# Variants of a minibinder against pneumococcal vaccine antigen A homolog

The target is pneumococcal vaccine antigen A homolog.

Target sequence: MFRLLKRACSFLLLFVIYQSFVIHHNVQRVLAYKPMVEKTLAENDTKANVDLVLAMIYTETKGGEADVMQSSESSSGQKNSITDSQASIEHGVNLLSHNLALAEEAGVDSWTAVQAYNFGTAYIDYIAEHGGQNTVDLATTYSKTVVAPSLGNTSGQTYFYYHPLALISGGKLYKNGGNIYYSREVHFNLYLIELMSLF

Starting binder sequence: MRDYDLTPEERRIIARYAELRRIVRRGPRSPAADAAREEIAQLRKQYPFLRQALMDAAFLDDNGDPRLARYRAQ

Here is the predicted structure of the unmutated complex.
């Protein structure tokens, strides 16, 4: 019994250490985009924040794809149309900056603008009509009643989403309903990048 | 979130910005909100070098993050 428990604890420790190195590597890969993000923000006089954009790159791709911000759909109406990281960042920053301006104008919280990157810009008006704060409950309702039906899921079908933040809340998303946890994942990754940049 | 070397005056500007955002949030269609939006536009025009600090303050204020206190306490 004690030998099996010690072996299980040792494997868990090694797994945690391994995962820490993987996370640090991914953060460093995302941070390598920092000069490009800074240049894009300066050239476009946008309202977006460097650290926020890096956190979104981490959330979307961990810096591991050409379309680092998953911005192809917003730029061309076609997925996977962006083949280089500069174009991805330019289009993603433009969409984010547009959402931030709309959120400020509407008097809603800034995290609504981040959530709208995933759900679509119309989410900002929805939050404005429902108290002005991006809550999990409001995001869940919007995913079920607006996003998922718009993409063919009228039955409320769900699937398991194995992300730590989602697992705490039941670990389910609506099929074709986007990511109800998106803004919270970005917020967590902001702190994650900050922490991992100290080493 | 970046650590900014902010003067006391710059911290007051950021605190004013946060107050103006609350005015807009309280009544987005009110004349007070219209005036607040105009003042926000002027603050951004006058202090373009604070753009990122203003955005950070908005995100911290919206979540009640304790790090916001370093913009309010000065």
């Amino acid at each position: 019994m004690f030998r099996l428990l010690k072996r299980a604890c040792s494997f868990l420790l090694l797994f945690v250490i391994y995962q820490s190195f993987v996370i640090h590597h991914n953060v460093q890969r995302v941070l390598a985009y920092k000069p490009m993000v800074e240049k894009t923000l300066a050239e476009n006089d946008t309202k977006a924040n460097v650290d926020l954009v890096l956190a979104m790159i981490y959330t979307e791709t961990k810096g591991g794809e050409a379309d680092v911000m998953q911005s192809s759909e917003s730029s061309s109406g076609q997925k996977n149309s962006i083949t280089d990281s500069q174009a991805s960042i330019e289009h993603g920053v433009n969409l984010l900056s547009h959402n931030l301006a709309l959120a400020e104008e509407a008097g809603v919280d800034s995290w609504t603008a981040v959530q709208a990157y995933n759900f679509g810009t119309a989410y900002i008006d929805y939050i404005a009509e429902h108290g002005g704060q991006n809550t999990v409950d409001l995001a869940t309702t919007y995913s079920k009643t607006v996003v998922a039906p718009s993409l063919g899921n009228t039955s409320g079908q769900t699937y398991f989403y194995y992300h730590p933040l989602a697992l705490i809340s039941g670990g389910k998303l609506y099929k074709n309903g986007g990511n109800i946890y998106y803004s919270r994942e970005v917020h967590f990754n902001l702190y994650l990048i900050e922490l991992m940049s100290l080493f | 979130m970046r650590d900014y070397d902010l003067t006391p005056e710059e911290r007051r500007i950021i605190a004013r910005y946060a107050e103006l955002r609350r005015i807009v949030r309280r009544g987005p269609r009110s004349p007070a909100a219209d005036a607040a939006r105009e003042e926000i536009a002027q603050l951004r025009k006058q202090y373009p070098f604070l753009r990122q600090a203003l955005m950070d303050a908005a995100f911290l204020d919206d979540n009640g993050d304790p790090r916001l206190a370093r913009y309010r306490a000065q």

All structures and binding outcomes described here are computed predictions, not measurements.

## Helix 3 and its neighbors

The first candidate carries N63D, in helix 3 of the binder, where N63 only grazes target W111 and H187. The N63D variant is predicted to engage the target more strongly than the starting design does, and it becomes the baseline, the best design so far and the one on which further changes are made. D63 hydrogen-bonds to W111 and H187 and rests against W111, while binder Y17 settles against target E104. The carboxylate probably suits this site as an acceptor for ring NH groups.

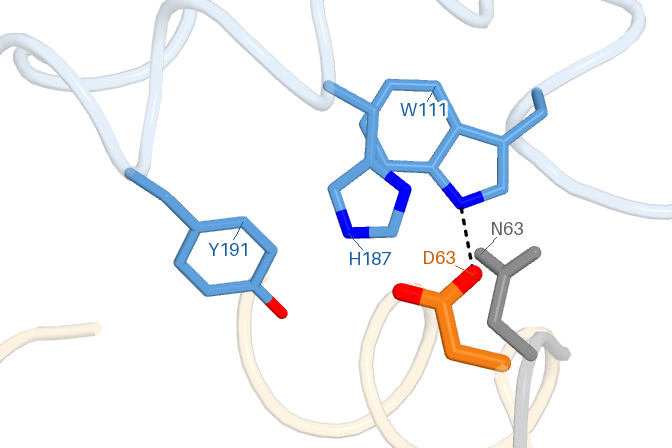
N63D beside target W111, H187 and Y191, with the old side chain in gray, the new one in orange and target residues in blue. Throughout, dashed lines are the polar contacts of just the one model drawn; the text counts only contacts that most of the models share.

M55S alters a helix 3 methionine that lies against target K47 and L100. The modelled interface after M55S is plausibly far more stable, and the change is kept. S55 gives up L100 but hydrogen-bonds to the K47 backbone and to target N49, against which it also sits. Binder R51 gains hydrogen bonds to the backbone of target L41 and A42, and the backbone of binder M1 bonds to target D51. A small hydroxyl side chain seems to match the polar groups of this target loop better than a long nonpolar one.

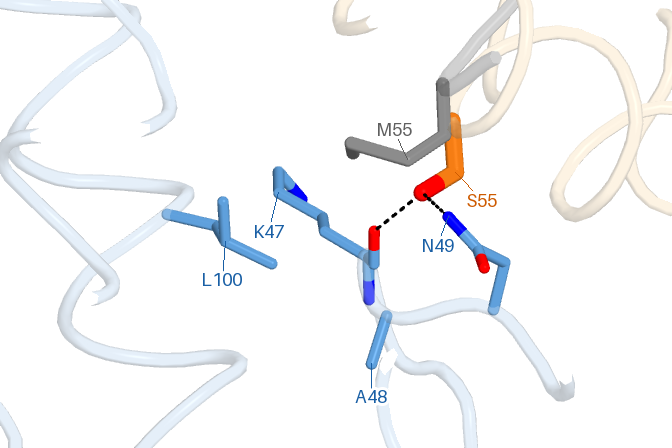
M55S with target K47, A48, N49 and L100.

L54I/D56T changes two residues of helix 3: L54 has no persistent target contact, whereas D56 touches and hydrogen-bonds to target N49. Against the target, the L54I/D56T form is predicted to perform better than the baseline, and both changes are carried forward. I54 still has no regular partner, and T56 only brushes N49. Binder M1 trades its bond to target D51 for contact with target L190, and binder Y17 loses its packing against target E104. These contacts do not explain the gain, and neither change can be credited alone.

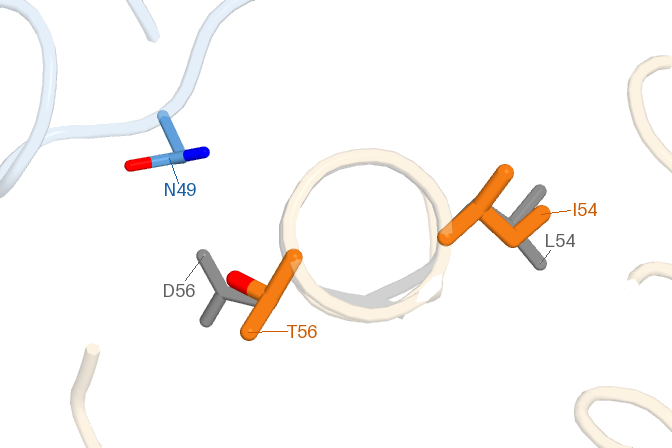
L54I/D56T with target N49.

Q52N shortens a helix 3 residue that lies against target N49 and hydrogen-bonds to the backbone of target V50. With Q52N in place, predicted binding stays about level, so the baseline keeps Q52. N52 reproduces the glutamine's contacts, suggesting that an amide of either length can serve. Elsewhere, binder S55 gains contact with target A48, and binder R51 loses its bonds to the backbone of target L41 and A42.

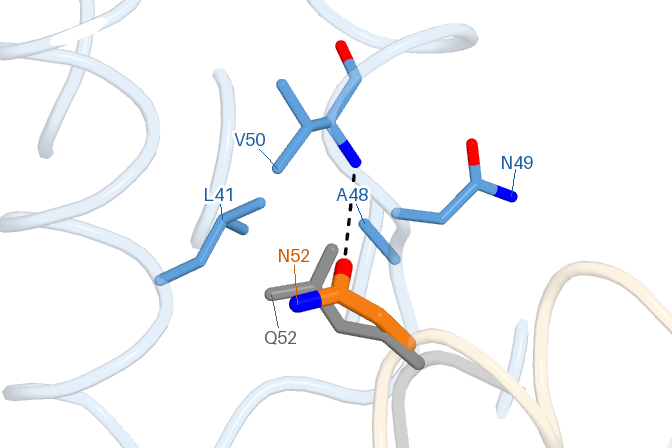
Q52N with target L41, A48, N49 and V50.

D62K reverses the charge of a helix 3 aspartate that sits against target D109 and hydrogen-bonds to the backbone and side chain of target S110. D62K is predicted to weaken binding greatly and is not kept. K62 finds no lasting partner, and neighboring binder D63 loses its bonds to target W111 and H187. New contacts from binder R21 and R67 do not compensate. S110 lies at the start of a target helix, where a short carboxylate can accept hydrogen bonds from backbone NH and hydroxyl groups. Lysine cannot accept them, which probably accounts for much of the loss.

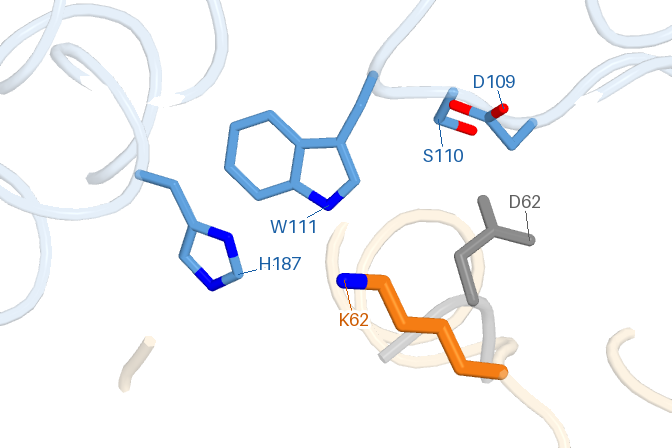
D62K with target D109, S110, W111 and H187.

D63P/R67F spans helices 3 and 4 of the binder. D63 hydrogen-bonds to target W111 and H187, while R67 hydrogen-bonds to target Y191 and forms a salt bridge with target E194. In the prediction, D63P/R67F renders the binder far less potent at binding the target, and the baseline stands. The binder shifts position, P63 holds no steady contact, and F67 lies against target L190 with a backbone hydrogen bond to Y191. Binder M1 and R2 also lose contacts. Lost polar pairings or distortion of the helix by proline could be responsible, but the two changes cannot be separated.

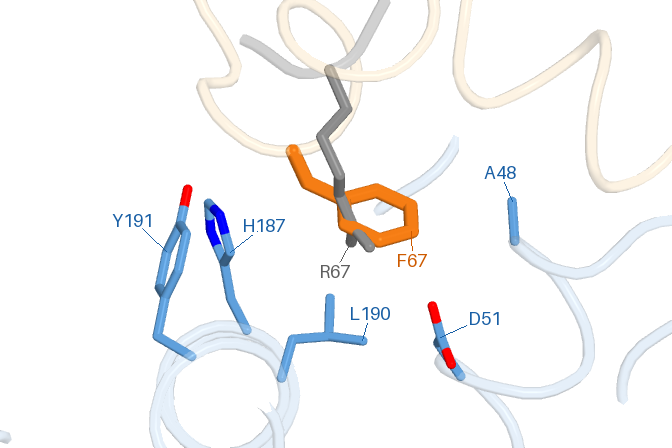
R67F with target A48, D51, H187, L190 and Y191, the old binder superimposed on the new pose.

## Helices 1 and 2 and the N-terminal loop

I40Y places an aromatic ring in helix 2, where I40 makes only marginal contact with target E104. The I40Y variant is predicted to engage the target less strongly than the baseline does and is set aside. Y40 presses against E104, but binder R44 loses its salbridge partner E104 and turns to target D45 and the T46 backbone. The bonds from binder R21 to target S110 and from binder R51 to the target L41 backbone also disappear. The bulkier ring may gain its contact at the expense of more useful polar ones.

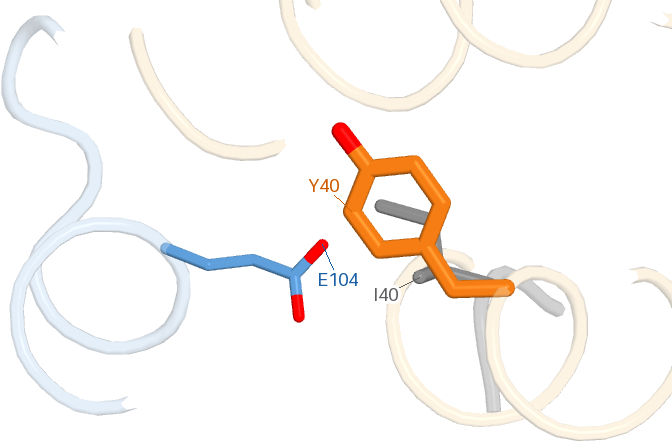
I40Y with target E104.

R2M affects the binder's N-terminal loop, where R2 lies near the like charge of target K34 and bonds through its backbone to target D51. The modelled interface after R2M is plausibly as stable as before, and R2 stays. M2 only skims D51. Relief of charge repulsion may offset the lost hydrogen bond, or the position may simply contribute little.

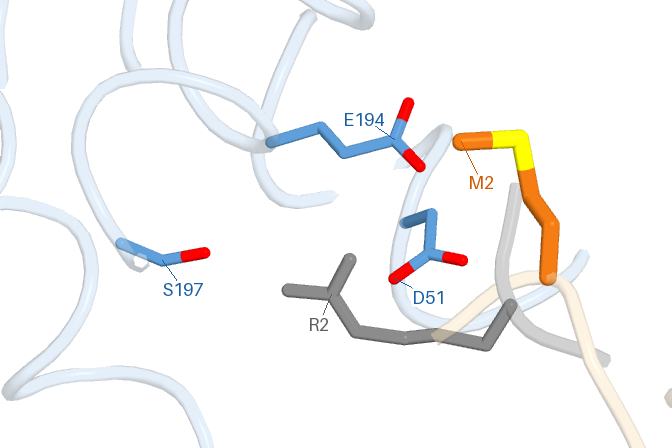
R2M with target D51, E194 and S197.

R21S shortens a helix 1 arginine that hydrogen-bonds to target S110. Against the target, the R21S form is predicted to perform far worse than the baseline, and it is dropped. The binder cannot be placed reliably on the target, so no new contacts can be described. Serine is presumably too short to reach S110, although the uncertain structure leaves this explanation tentative.

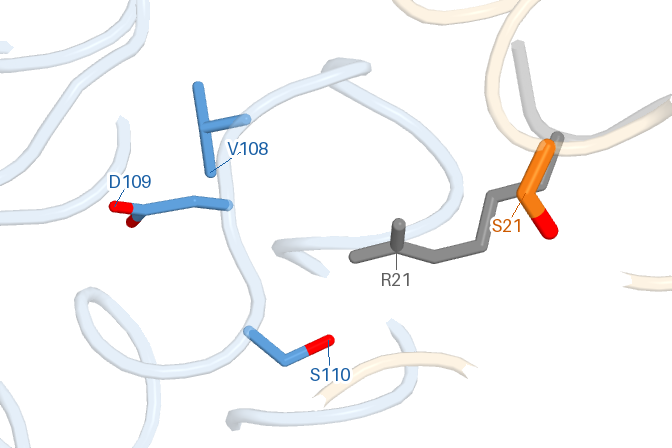
R21S with target V108, D109 and S110.

A18I enlarges a helix 1 alanine that has no sustained contact with the target. With A18I in place, predicted binding rises, and this candidate becomes the baseline. I18 likewise makes no regular target contact, and the only addition is binder R51 resting against target D45. The contacts offer little explanation, though the larger hydrophobic side chain might improve packing within the binder.

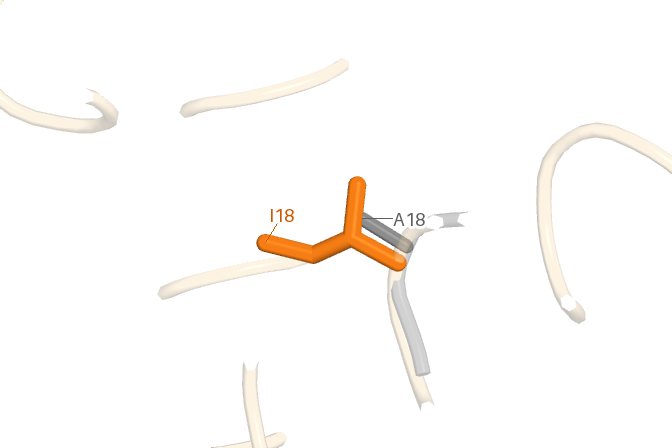
A18I, with no target residue near enough to be drawn.

## The target-facing side of helix 3

F59R/D62L replaces an aromatic residue with a charged one and a charged residue with an aliphatic one. Binder F59 nestles among target L52, L100, S110, W111 and V114, while binder D62 touches target D109 and hydrogen-bonds to S110. F59R/D62L is predicted to weaken binding greatly, and neither change is retained. No dependable bound arrangement emerges. Arginine would bring a charge into a largely hydrophobic pocket, and the leucine side chain cannot hydrogen-bond to S110, so either change could be responsible.

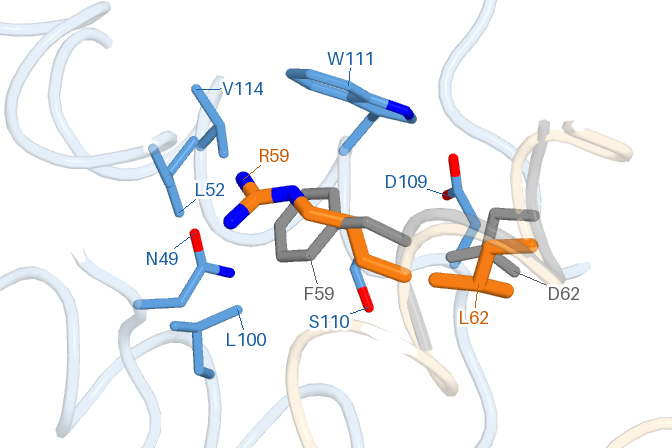
F59R/D62L superimposed on the earlier design's pose, with target N49, L52, L100, D109, S110, W111 and V114.

S55M exchanges the serine that hydrogen-bonds to the target K47 backbone and N49 and lies against target A48 and N49. S55M is computed to render the binder far less potent at binding the target, so S55 remains. M55 touches K47, A48, N49 and target L100 but makes none of the serine's hydrogen bonds. Binder R51 loses its bonds to the backbone of target A42 and N44, and new bonds from binder R25 and T56 do not make up the difference. Together with M55S, this suggests that a close polar fit to the loop matters more than broader nonpolar contact.

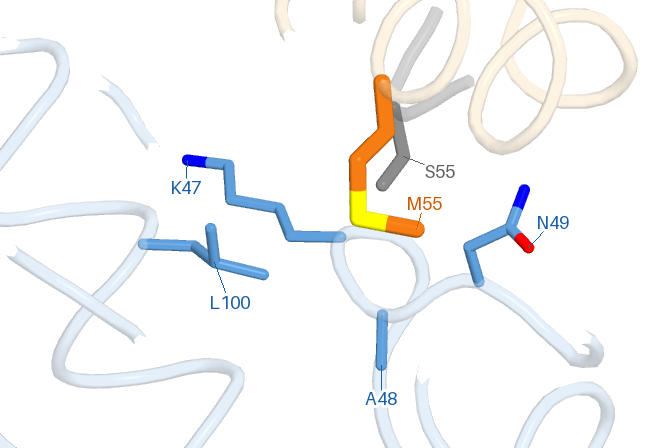
S55M with target K47, A48, N49 and L100.

I54V/D63S trims binder I54, which has no consistent target contact, and binder D63, which now hydrogen-bonds to target W111, H187 and Y191. The I54V/D63S variant is predicted to engage the target about as strongly as the baseline does and is not adopted. V54 remains without a partner, and S63 keeps only the bond to W111. Binder R25 loses a bond to the target G132 backbone, and binder R51 leaves target D45. Unless I54V masks a loss, bonding to W111 may matter more at position 63 than negative charge.

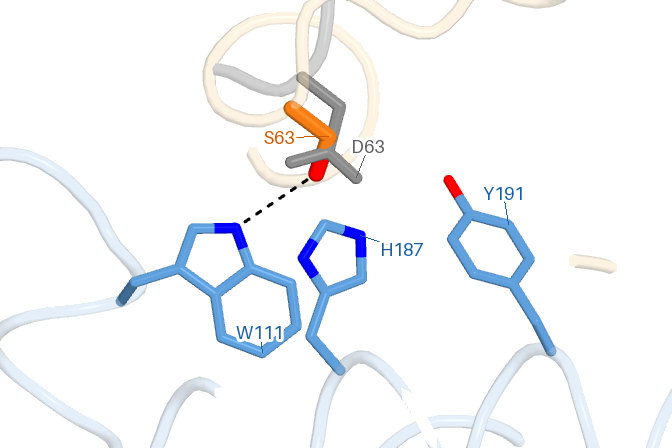
D63S with target W111, H187 and Y191.

D63L puts a nonpolar side chain of similar shape in place of the same aspartate, the partner of target W111, H187 and Y191. The modelled interface after D63L is plausibly less stable, and D63 is retained. L63 leans on W111 and H187 without hydrogen bonding, binder D62 comes near the like charge of target D109, and binder R51 loses contact with target D45. Packing alone seems insufficient here: aspartate and serine bond to W111, whereas asparagine, proline and leucine do not, and these occur in the less favored designs.

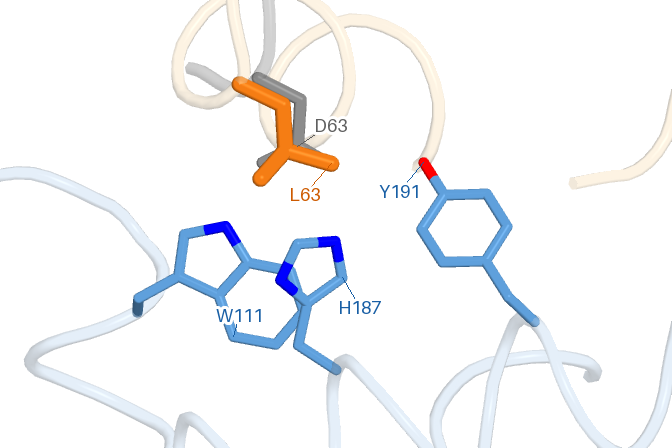
D63L with target W111, H187 and Y191.

## Basic residues of helix 2 and the N-terminal loop

R37K alters a helix 2 arginine that lies against target E105, forms a salt bridge with it and hydrogen-bonds to its backbone. Against the target, the R37K form is predicted to perform on a par with the baseline, which keeps R37. K37 preserves all of these contacts, so either long, positively charged side chain appears to suit E105.

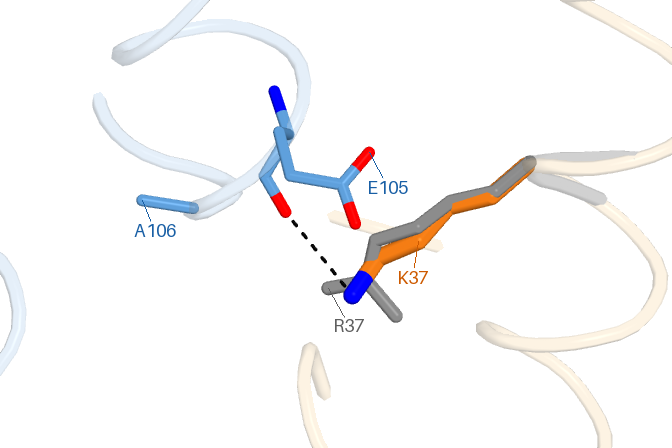
R37K with target E105 and A106.

R44K makes the same exchange further along helix 2, where R44 forms a salt bridge with target E104 and lies against target K47 despite their like charges. With R44K in place, predicted binding falls, and the change is discarded. K44 keeps the salt bridge and stays near the charge of K47, but no longer packs against it. Binder R25, R51 and Q52 lose contacts with target G132, D45 and L41, respectively. Arginine's flat group, with its dispersed charge, may tolerate a neighboring lysine better than a compact ammonium group does.

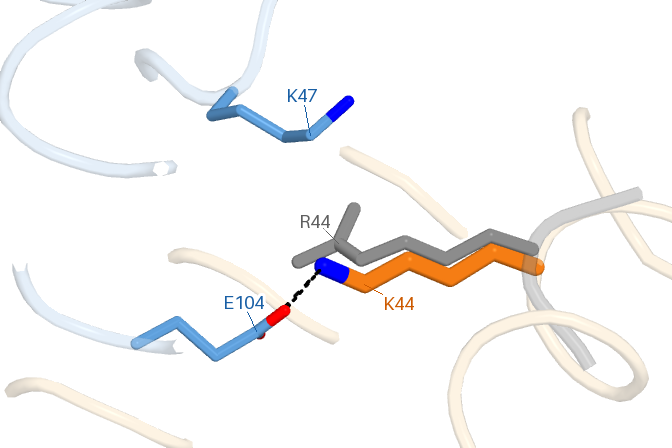
R44K with target K47 and E104.

R2K changes the loop arginine that, in the current baseline, lies near target K34, forms a salt bridge with target E38 and bonds through its backbone to target D51. R2K is predicted to leave binding essentially unchanged, and the baseline stands. K2 keeps only the backbone bond, while binder R25 and R51 lose contact with target G132 and D45, respectively. As with R2M, the side chain at this position appears to matter little.

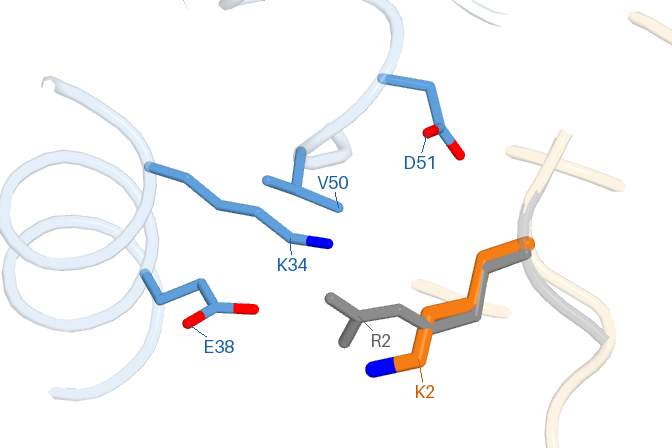
R2K with target K34, E38, V50 and D51.

## The interface as a whole

The best design overall is the A18I candidate, which carries A18I/L54I/M55S/D56T/N63D relative to the start. It is predicted to bind far better than the starting design, and its interface is modelled with confidence.

Final binder sequence: MRDYDLTPEERRIIARYIELRRIVRRGPRSPAADAAREEIAQLRKQYPFLRQAISTAAFLDDDGDPRLARYRAQ

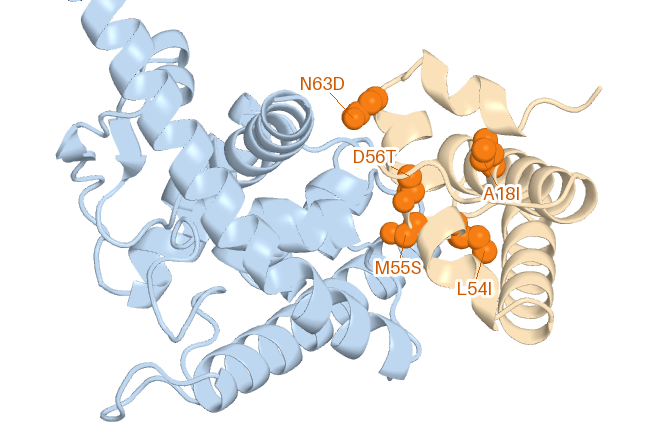
The final complex, with the target in pale blue, the binder in pale orange and side chains that differ from the start as orange spheres.

The predictions favor a binder whose helix 3 flanks a hydrophobic anchor with short hydrogen-bonding side chains. Binder F59 fills the pocket formed by target L52, L100, S110, W111 and V114, although it is never changed alone. Position 55 favors serine against the target loop from K47 to N49, and position 62 favors aspartate at target S110. Position 63 favors a residue that bonds to target W111, either aspartate or possibly serine.

Around this core, the predictions favor binder R21 reaching target S110, binder R44 beside target E104 and K47, and either arginine or lysine at position 37 facing target E105. Binder R51 adds bonds to the target backbone and binder R67 pairs with target E194, though neither is tested alone. Isoleucine at binder position 18 and the L54I/D56T pair help for reasons the contacts leave unclear, while positions 2 and 52 tolerate the alternatives tried. The predictions disfavor methionine at 55, lysine at 62, leucine at 63, tyrosine at 40, serine at 21 and lysine at 44, as well as the pairs F59R/D62L and D63P/R67F.